How does a small protein hold on to a surface that is oily in one place and charged in the next? Nonpolar side chains favor being covered, but a charged group gives up its water at a cost, which a well-placed partner has to repay. Our target, a lipocalin-like domain-containing protein from Flavobacteriales, poses both problems, with a partly hydrophobic helix beside loops rich in charge.

Here is the target: MFKVFCLASFLAVSSLINAQKITKENVTGFWKLKEAGFYEGKEKVIKEFDNCRLMRNYAIREDGFAVYNYTEGSVGNCSPSEPRLSFWRIVENRIQFYVDDQNILEEVVVIMNKDNTITFSSYIPERKKVDGDAFAEKIANTVHYDILEKQ

And here is the starting binder: VNELNRESYRVLLANKRGMRKRIEAENLEELVEKLKEIAKEEIKKHGDKLFEGTLYFEDDGAEYVVVYDLEEDTLRIYNAFSAELLVVQ

Here is the predicted structure of the unmutated complex.
Amino acid sequence: MFKVFCLASFLAVSSLINAQKITKENVTGFWKLKEAGFYEGKEKVIKEFDNCRLMRNYAIREDGFAVYNYTEGSVGNCSPSEPRLSFWRIVENRIQFYVDDQNILEEVVVIMNKDNTITFSSYIPERKKVDGDAFAEKIANTVHYDILEKQ
Amino acid sequence: VNELNRESYRVLLANKRGMRKRIEAENLEELVEKLKEIAKEEIKKHGDKLFEGTLYFEDDGAEYVVVYDLEEDTLRIYNAFSAELLVVQ
Repeated sequence: MFKVFCLASFLAVSSLINAQKITKENVTGFWKLKEAGFYEGKEKVIKEFDNCRLMRNYAIREDGFAVYNYTEGSVGNCSPSEPRLSFWRIVENRIQFYVDDQNILEEVVVIMNKDNTITFSSYIPERKKVDGDAFAEKIANTVHYDILEKQ
Repeated sequence: VNELNRESYRVLLANKRGMRKRIEAENLEELVEKLKEIAKEEIKKHGDKLFEGTLYFEDDGAEYVVVYDLEEDTLRIYNAFSAELLVVQ
């Protein structure tokens, strides 16, 4: 009995540590796309990206700049798009990629994973309404995720 | 909105049941016809009334949601992120 209670206490502490706020130190780095998908309820639907699209990456820099490198096409005809340059900042459990205080280019919910990866997912603070089209409303409220591996 | 317009179509269609197809078409009308036929086959195979799938464009990686209703014989294509309805045929 006593050992079980001690184990439960350690598990609770571990859970709290894993739920800690993200920090500048732990989000800076070169993050290459490993997996992308979306959620249907609690289940992941994994997108089947080829190696061209899996070259996409974020360079999140200590100097306050972020570079998103986007690749288009497919293996054998894979080309980079113009990189997206922005500032970045942490707001609670989110990263905002912005050019000024009124122009946020992208905002993602961030989870630091145990396996040297980071998850960026859709930030949907309030359910979007789409009158007259239940499928459009479902799509507008779908959480998309990227799992990126630190290089 | 011209985001679906292409000179020709090279796309990947997938759904959560594990169906995967690569589709080539010379124009949007042909693409829609092929999507309907694939959707009908999947509906028949699983005894469904509705097909839902994700459509990926090979040229730029753009992503769309395809919904086909068998009873209405209607195909809808939405932008996967904005949810803008782009095709109803």

Every structure and every verdict on binding here is computed, and none is measured. Each variant is built on the current lead and compared with it, and its mutations carry forward only if it takes over. Mutations always refer to the binder.

## Variant 1: Two strands and a loop

We begin with Tyr56Phe/Glu63Asp/Ala80Val. On the binder's strands, Tyr56 rests against target Phe49 and Glu63 forms a salt bridge with target Lys47. In a loop, the backbone of Ala80 hydrogen-bonds to target His144.

This variant is predicted to bind worse, and the model cannot place it reliably. The shorter aspartate may struggle to reach the lysine, but the missing hydroxyl or the branched valine could equally be responsible.

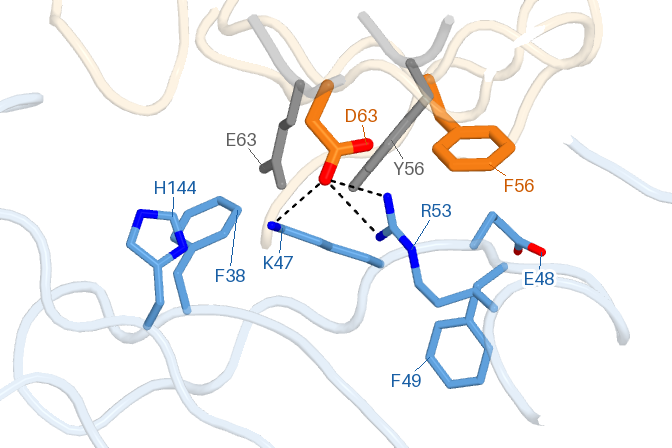
Glu63Asp and Tyr56Phe near target Lys47 and Phe49, with old side chains in gray, new ones in orange and target residues in blue. Here and below, any dashes link polar atoms that lie close in one sampled model; the description keeps to bonds found in a majority of the models.

## Variant 2: A pair of acids

Next comes Glu52Ile/Asp59Phe. Glu52, on the third strand, pairs with target Lys138 while lying near the like charge of target Glu40. Loop residue Asp59 makes a backbone-to-backbone hydrogen bond with target Gly73.

Predicted affinity falls, with no dependable arrangement of the complex. Isoleucine would remove the repulsion but also the salt bridge, and phenylalanine might disturb the loop. We cannot separate the two effects.

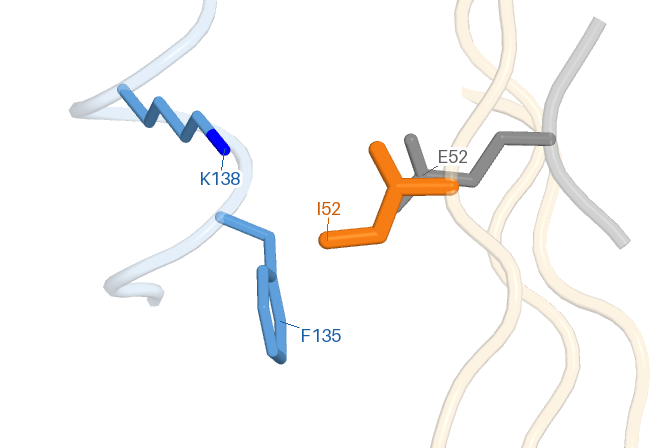
Glu52Ile beside target Phe135 and Lys138.

## Variant 3: One methyl group

Ala83Gly acts on a loop residue that nestles against Ala136, Ile139 and Ala140 of the target helix.

The binder is predicted to bind worse, and its position becomes uncertain. Since this mutation comes alone, we can infer that alanine contributes something, probably by filling a small nonpolar space or by keeping the loop less flexible than glycine does.

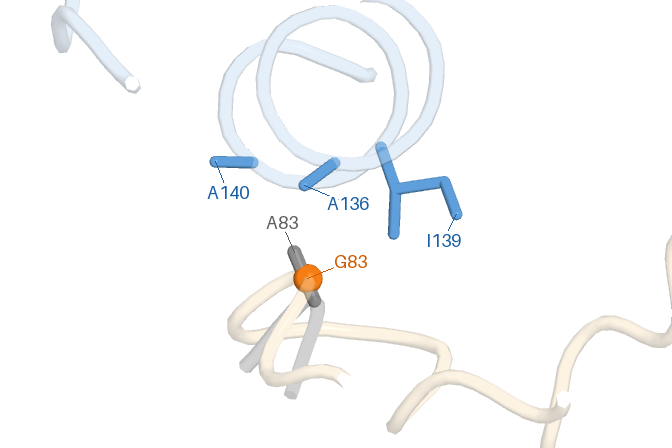
Ala83Gly facing target Ala136, Ile139 and Ala140.

## Variant 4: Charge and branching

Glu63Lys/Ala83Thr alters both the partner of target Lys47 and that same alanine against the helix.

Down goes the predicted affinity, again without a trustworthy docking. Lysine would face another positive charge, while threonine brings a branch and a hydroxyl into a nonpolar spot. Either could hurt, and the starting design remains the current lead.

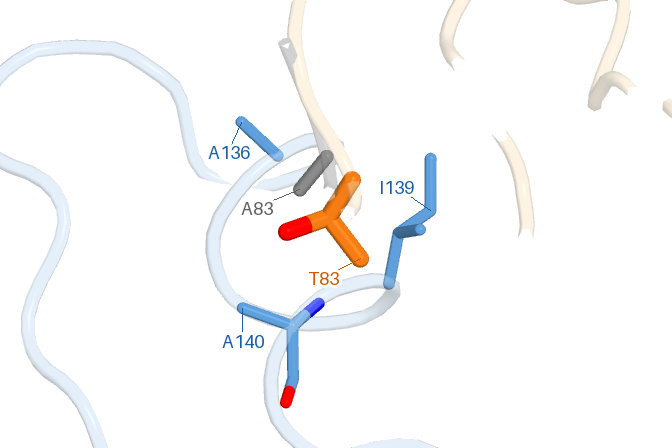
Ala83Thr near target Ala136, Ile139 and Ala140, with the variant overlaid on the earlier design's pose.

## Variant 5: The first strand

Ala14Ser adds a hydroxyl on the binder's first strand, where the alanine has no consistent contact with the target.

This variant is predicted to bind far better, and becomes the current lead. Serine makes no consistent contact either, so the interface does not explain the gain. An effect on the binder's own shape is possible, but that is conjecture.

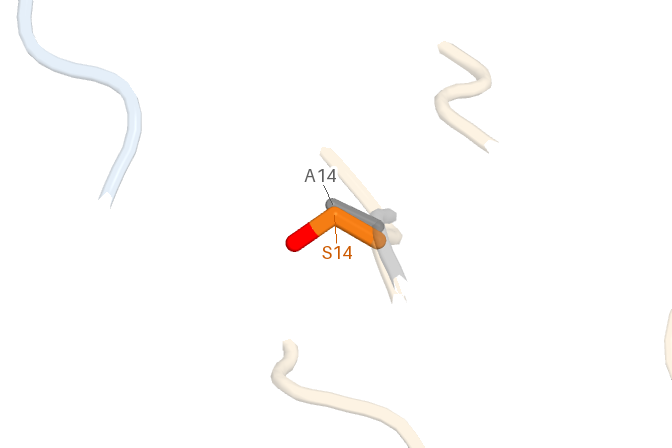
Ala14Ser, with no target residue close enough to be drawn.

## Variant 6: A loop lysine

With Ser14 in place, we try Lys16Met. This loop lysine forms a salt bridge with target Glu40.

Predicted affinity holds roughly steady, so lysine stays. Methionine lies against target Glu40, Glu43 and Val45, and elsewhere the backbone bond from binder Asp59 to target Gly73 is regained. These contacts may make up for the lost charge pair.

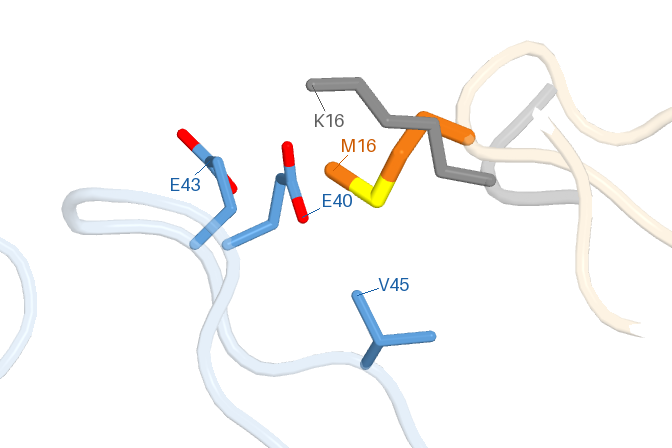
Lys16Met among target Glu40, Glu43 and Val45.

## Variant 7: Facing the helix

In Glu52Lys/Val67Asp, we reverse the charge that pairs with target Lys138 and replace a fourth-strand valine that touches target Phe135.

The result is predicted to bind far worse, and no convincing complex emerges. Lys52 could repel the target's lysine, and Asp67 would press a charge against an aromatic ring, where shedding water is costly. Both explanations are plausible.

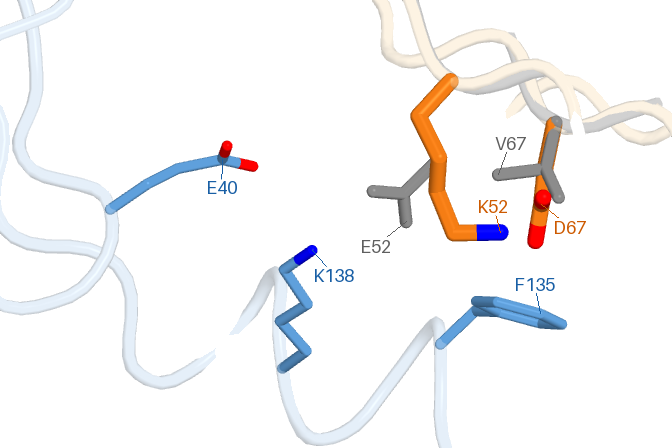
Glu52Lys and Val67Asp near target Glu40, Phe135 and Lys138, with the variant overlaid on the earlier design's pose.

## Variant 8: Around target Glu48

Now take Leu12Met/Arg20His/Glu52Lys. Leu12, on the first strand, only grazes target Glu48, whereas Arg20, on the second, lies against it and forms a salt bridge. Glu52 is the partner of target Lys138.

Predicted affinity falls sharply, and the binding geometry is unresolved. This variant shares Glu52Lys with the previous one, which casts suspicion on the charge reversal without isolating it.

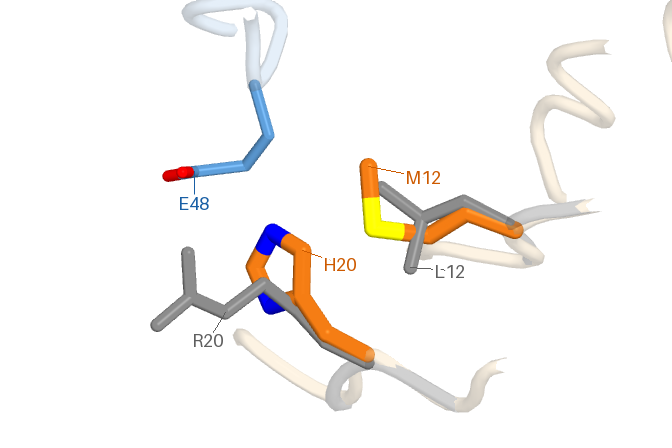
Arg20His and Leu12Met near target Glu48, with the variant overlaid on the earlier design's pose.

## Variant 9: Position 20 alone

Arg20Tyr puts an aromatic ring in place of the arginine paired with target Glu48.

The prediction hardly moves, and the current lead is unchanged. Tyrosine still leans on the target glutamate, without the salt bridge. That charge pair therefore looks dispensable, at least when another large side chain covers the spot.

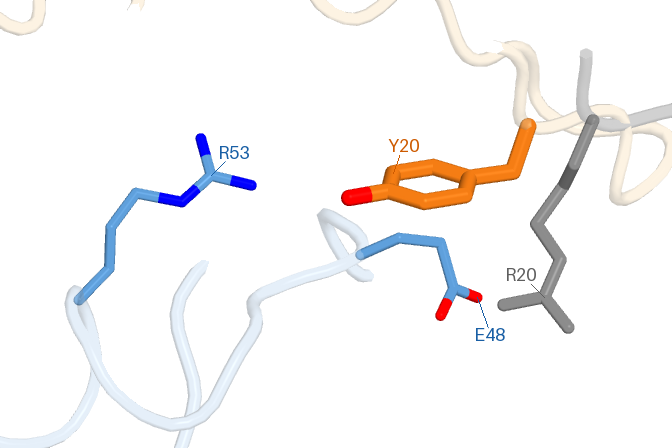
Arg20Tyr near target Glu48 and Arg53.

## Variant 10: Leucine, glutamate and tyrosine

Consider Leu50Ile/Glu58Met/Tyr78Glu. Leu50, on the third strand, touches target Phe135, and loop residue Glu58 just brushes target Gly73. Tyr78, on the fifth strand, hydrogen-bonds to target Asp133 and lies across it, Phe135, Ala136 and Ile139.

This combination is predicted to bind much worse, with no reliable placement. Tyr78Glu is the natural suspect, since it removes a broad ring and puts an acid near an aspartate, though its companions may contribute.

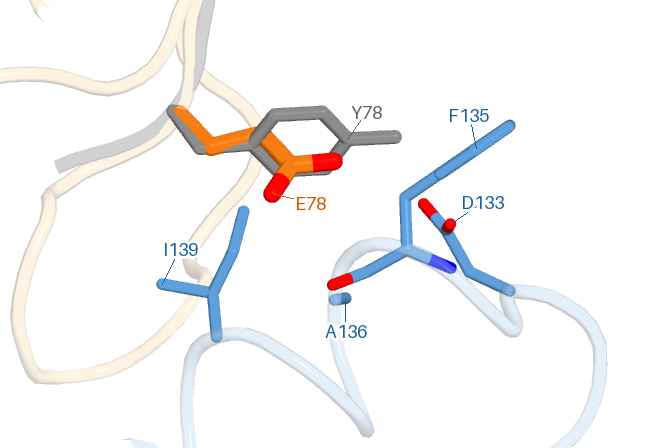
Tyr78Glu near target Asp133, Phe135, Ala136 and Ile139, with the variant overlaid on the earlier design's pose.

## Variant 11: Proline in a strand

Glu52Pro changes only the glutamate that sits between target Lys138 and Glu40.

Predicted affinity falls. Proline keeps no lasting contact with the target, and the salt bridge from binder Lys16 to target Glu40 disappears too. Losing the pairing with Lys138 probably matters, but proline also lacks a backbone NH and may distort the strand.

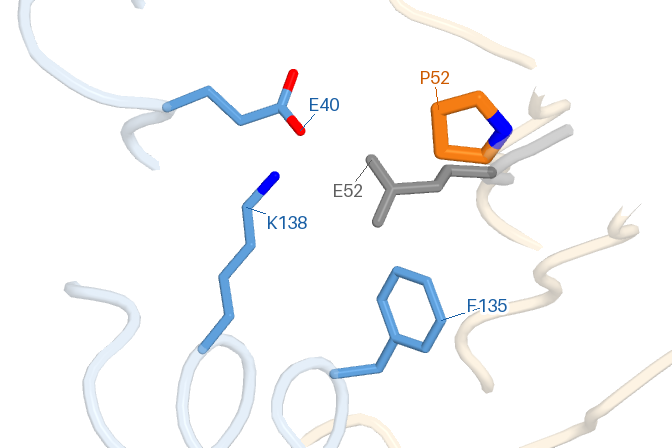
Glu52Pro near target Glu40, Phe135 and Lys138.

## Variant 12: One shorter, one longer

Glu52Asp/Ala80Arg shortens the acid paired with target Lys138 and enlarges the residue whose backbone bonds to target His144.

The pair is predicted to bind far worse, and the model settles on no clear complex. Keeping the negative charge at position 52 is not enough in this combination. Aspartate may fall short, or arginine may crowd the loop.

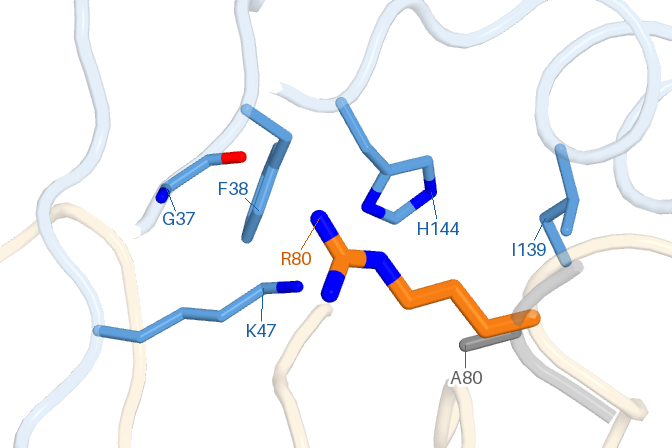
Ala80Arg near target Phe38, Lys47, Ile139 and His144, with the variant overlaid on the earlier design's pose.

## Variant 13: Two leucines

Leu12His/Leu50Tyr replaces one leucine that skims target Glu48 and another that rests on target Phe135.

Predicted binding is essentially unchanged, and neither mutation is kept. Histidine makes no regular contact, while tyrosine maintains the one with Phe135. Position 50 seems to have room for a ring, although opposing effects could be cancelling.

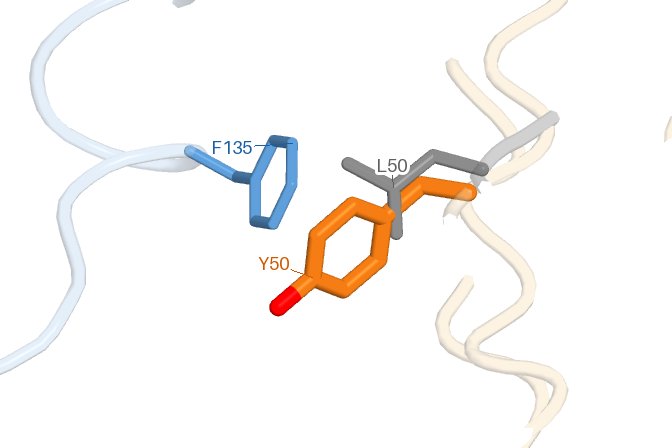
Leu50Tyr beside target Phe135.

## Variant 14: The edge of the interface

Leu85Phe enlarges a loop residue that has only glancing contact with target Asp133.

This variant is predicted to bind worse. Phenylalanine does reach target Phe135, Ala136 and Ile139, but the binder now docks differently. The ring may compete for surface that binder Tyr78 already covers, so a residue can gain contacts while the whole interface suffers.

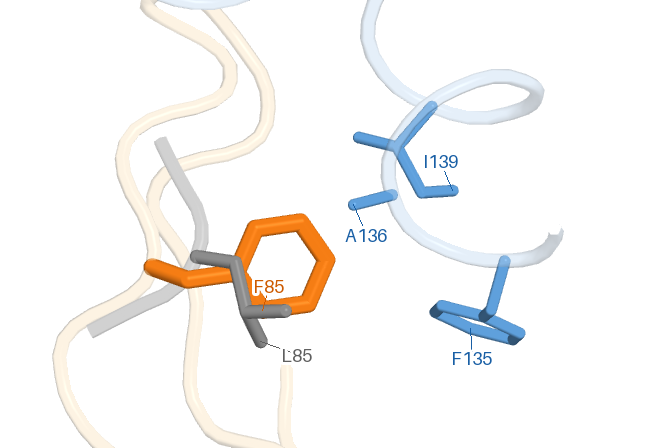
Leu85Phe near target Phe135, Ala136 and Ile139, with the old binder overlaid on the new pose.

## Variant 15: Near target Lys47 and His144

Glu63Met/Phe81Pro changes the salt-bridge partner of target Lys47 and a loop phenylalanine that lies against target His144.

Predicted affinity drops steeply, leaving the pose in doubt. Methionine cannot pair with a charge, and proline removes the aromatic ring while constraining the backbone. Every variant replacing Glu63 has lost ground so far, though always with other mutations present.

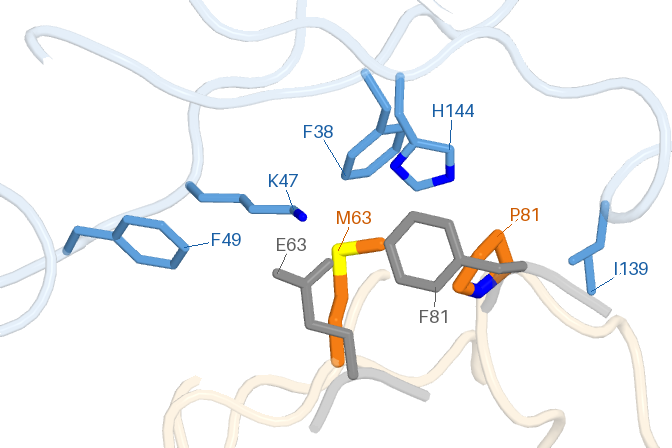
Glu63Met and Phe81Pro near target Lys47, Phe49 and His144.

## Variant 16: Added bulk

We turn to Asp60Ile/Val67Ile/Ala83Tyr. Loop residue Asp60 has a backbone hydrogen bond with target Tyr70, Val67 touches target Phe135, and Ala83 sits against the helix.

The variant is predicted to bind far worse and cannot be positioned with confidence. Tyrosine may be too large for the alanine's space. That would fit the glycine and threonine results if this spot suits just a methyl, but only glycine was tried alone.

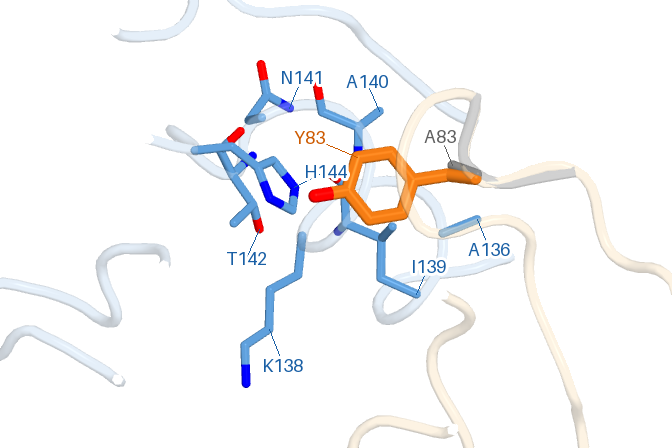
Ala83Tyr near target Ala136, Ile139 and Ala140, with the variant overlaid on the earlier design's pose.

## Variant 17: An aspartate and a glycine

Still building on the Ser14 design, we make Asp48Glu/Gly61Gln. The binder's Asp48, in a loop, has no regular target contact. Gly61, on the fourth strand, lightly touches target Arg53, Arg56 and Tyr70.

Predicted affinity rises, and both mutations enter the current lead. Binder Glu48 still makes no regular contact. Gln61, however, lies against target Arg53 and hydrogen-bonds to target Arg56 and the backbone of Gly73. Its amide can both donate and accept hydrogen bonds, making it the likelier contributor, though it was not tested alone.

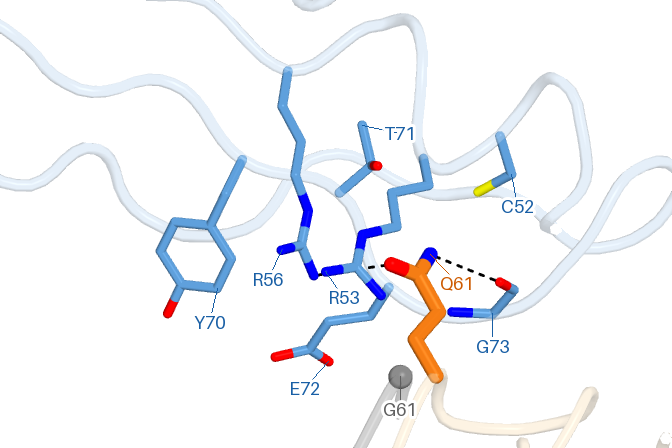
Gly61Gln among target Arg53, Arg56 and Gly73.

## Variant 18: Two loops and a strand

Onto that design go Glu7Lys/Leu12Arg/Phe81Tyr. Glu7 sits in a loop without consistent target contact, Leu12 grazes target Glu48, and Phe81 rests against target His144.

This variant is predicted to bind better and takes over as the current lead. Arg12 lies along target Glu48 and forms a salt bridge with target Asp50. Tyr81 keeps the His144 contact and adds a hydrogen bond to target Lys47. Lys7 has no steady partner, while binder Lys16 now touches target Val45. The new polar pairings plausibly help, but we cannot apportion the credit.

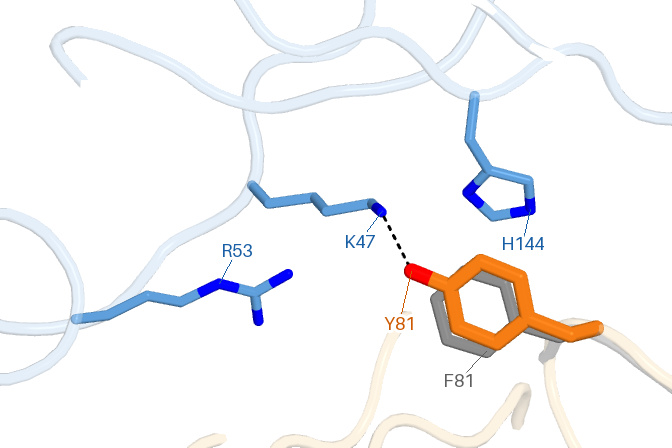
Phe81Tyr near target Lys47, Arg53 and His144.

## What this target wants

The best design overall carries Glu7Lys/Leu12Arg/Ala14Ser/Asp48Glu/Gly61Gln/Phe81Tyr. It has a confidently modelled interface and is predicted to bind far better than the start.

Its sequence is: VNELNRKSYRVRLSNKRGMRKRIEAENLEELVEKLKEIAKEEIKKHGEKLFEGTLYFEDDQAEYVVVYDLEEDTLRIYNAYSAELLVVQ

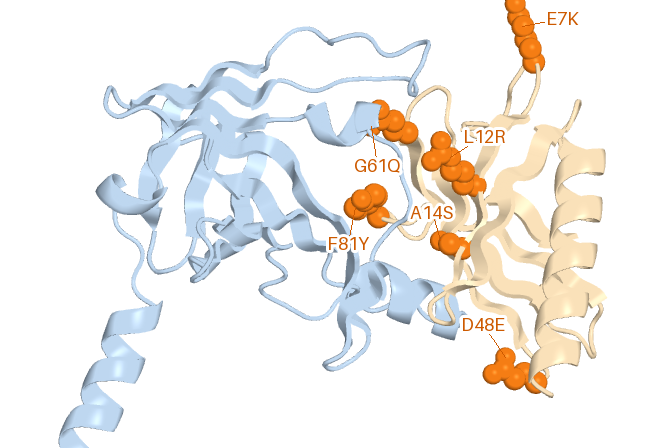
The whole final complex, with the target in pale blue, the binder in pale orange and side chains that differ from the start as orange spheres.

Against the target helix, the predictions favor close-fitting nonpolar cover. Binder Leu50 and Val67 meet Phe135, Val65 meets Ile139, Ala83 supplies a small side chain, and Tyr78 spans the patch while bonding to target Asp133. Nearby, binder Tyr56 covers target Phe49.

Around that core, they favor polar side chains with the reach to find a partner. Binder Glu52 pairs with target Lys138, Glu63 with Lys47 and Arg53, and Arg12 with Asp50. Binder Gln61 bonds to the target's Arg56 and Gly73, and Tyr81 to its Lys47, while the backbones of binder Asp59 and Ala80 hold target Gly73 and His144. They also favor serine at binder position 14, for reasons the contacts leave open. Positions 16, 20 and 50 appear to allow some freedom.

Among single mutations, the predictions disfavor glycine at binder position 83, proline at 52 and phenylalanine at 85. Less certainly, because these came in combinations, they argue against acids on the hydrophobic patch, bulk at 80 or 83, and shortening, neutralizing or reversing the glutamates that face the target's lysines.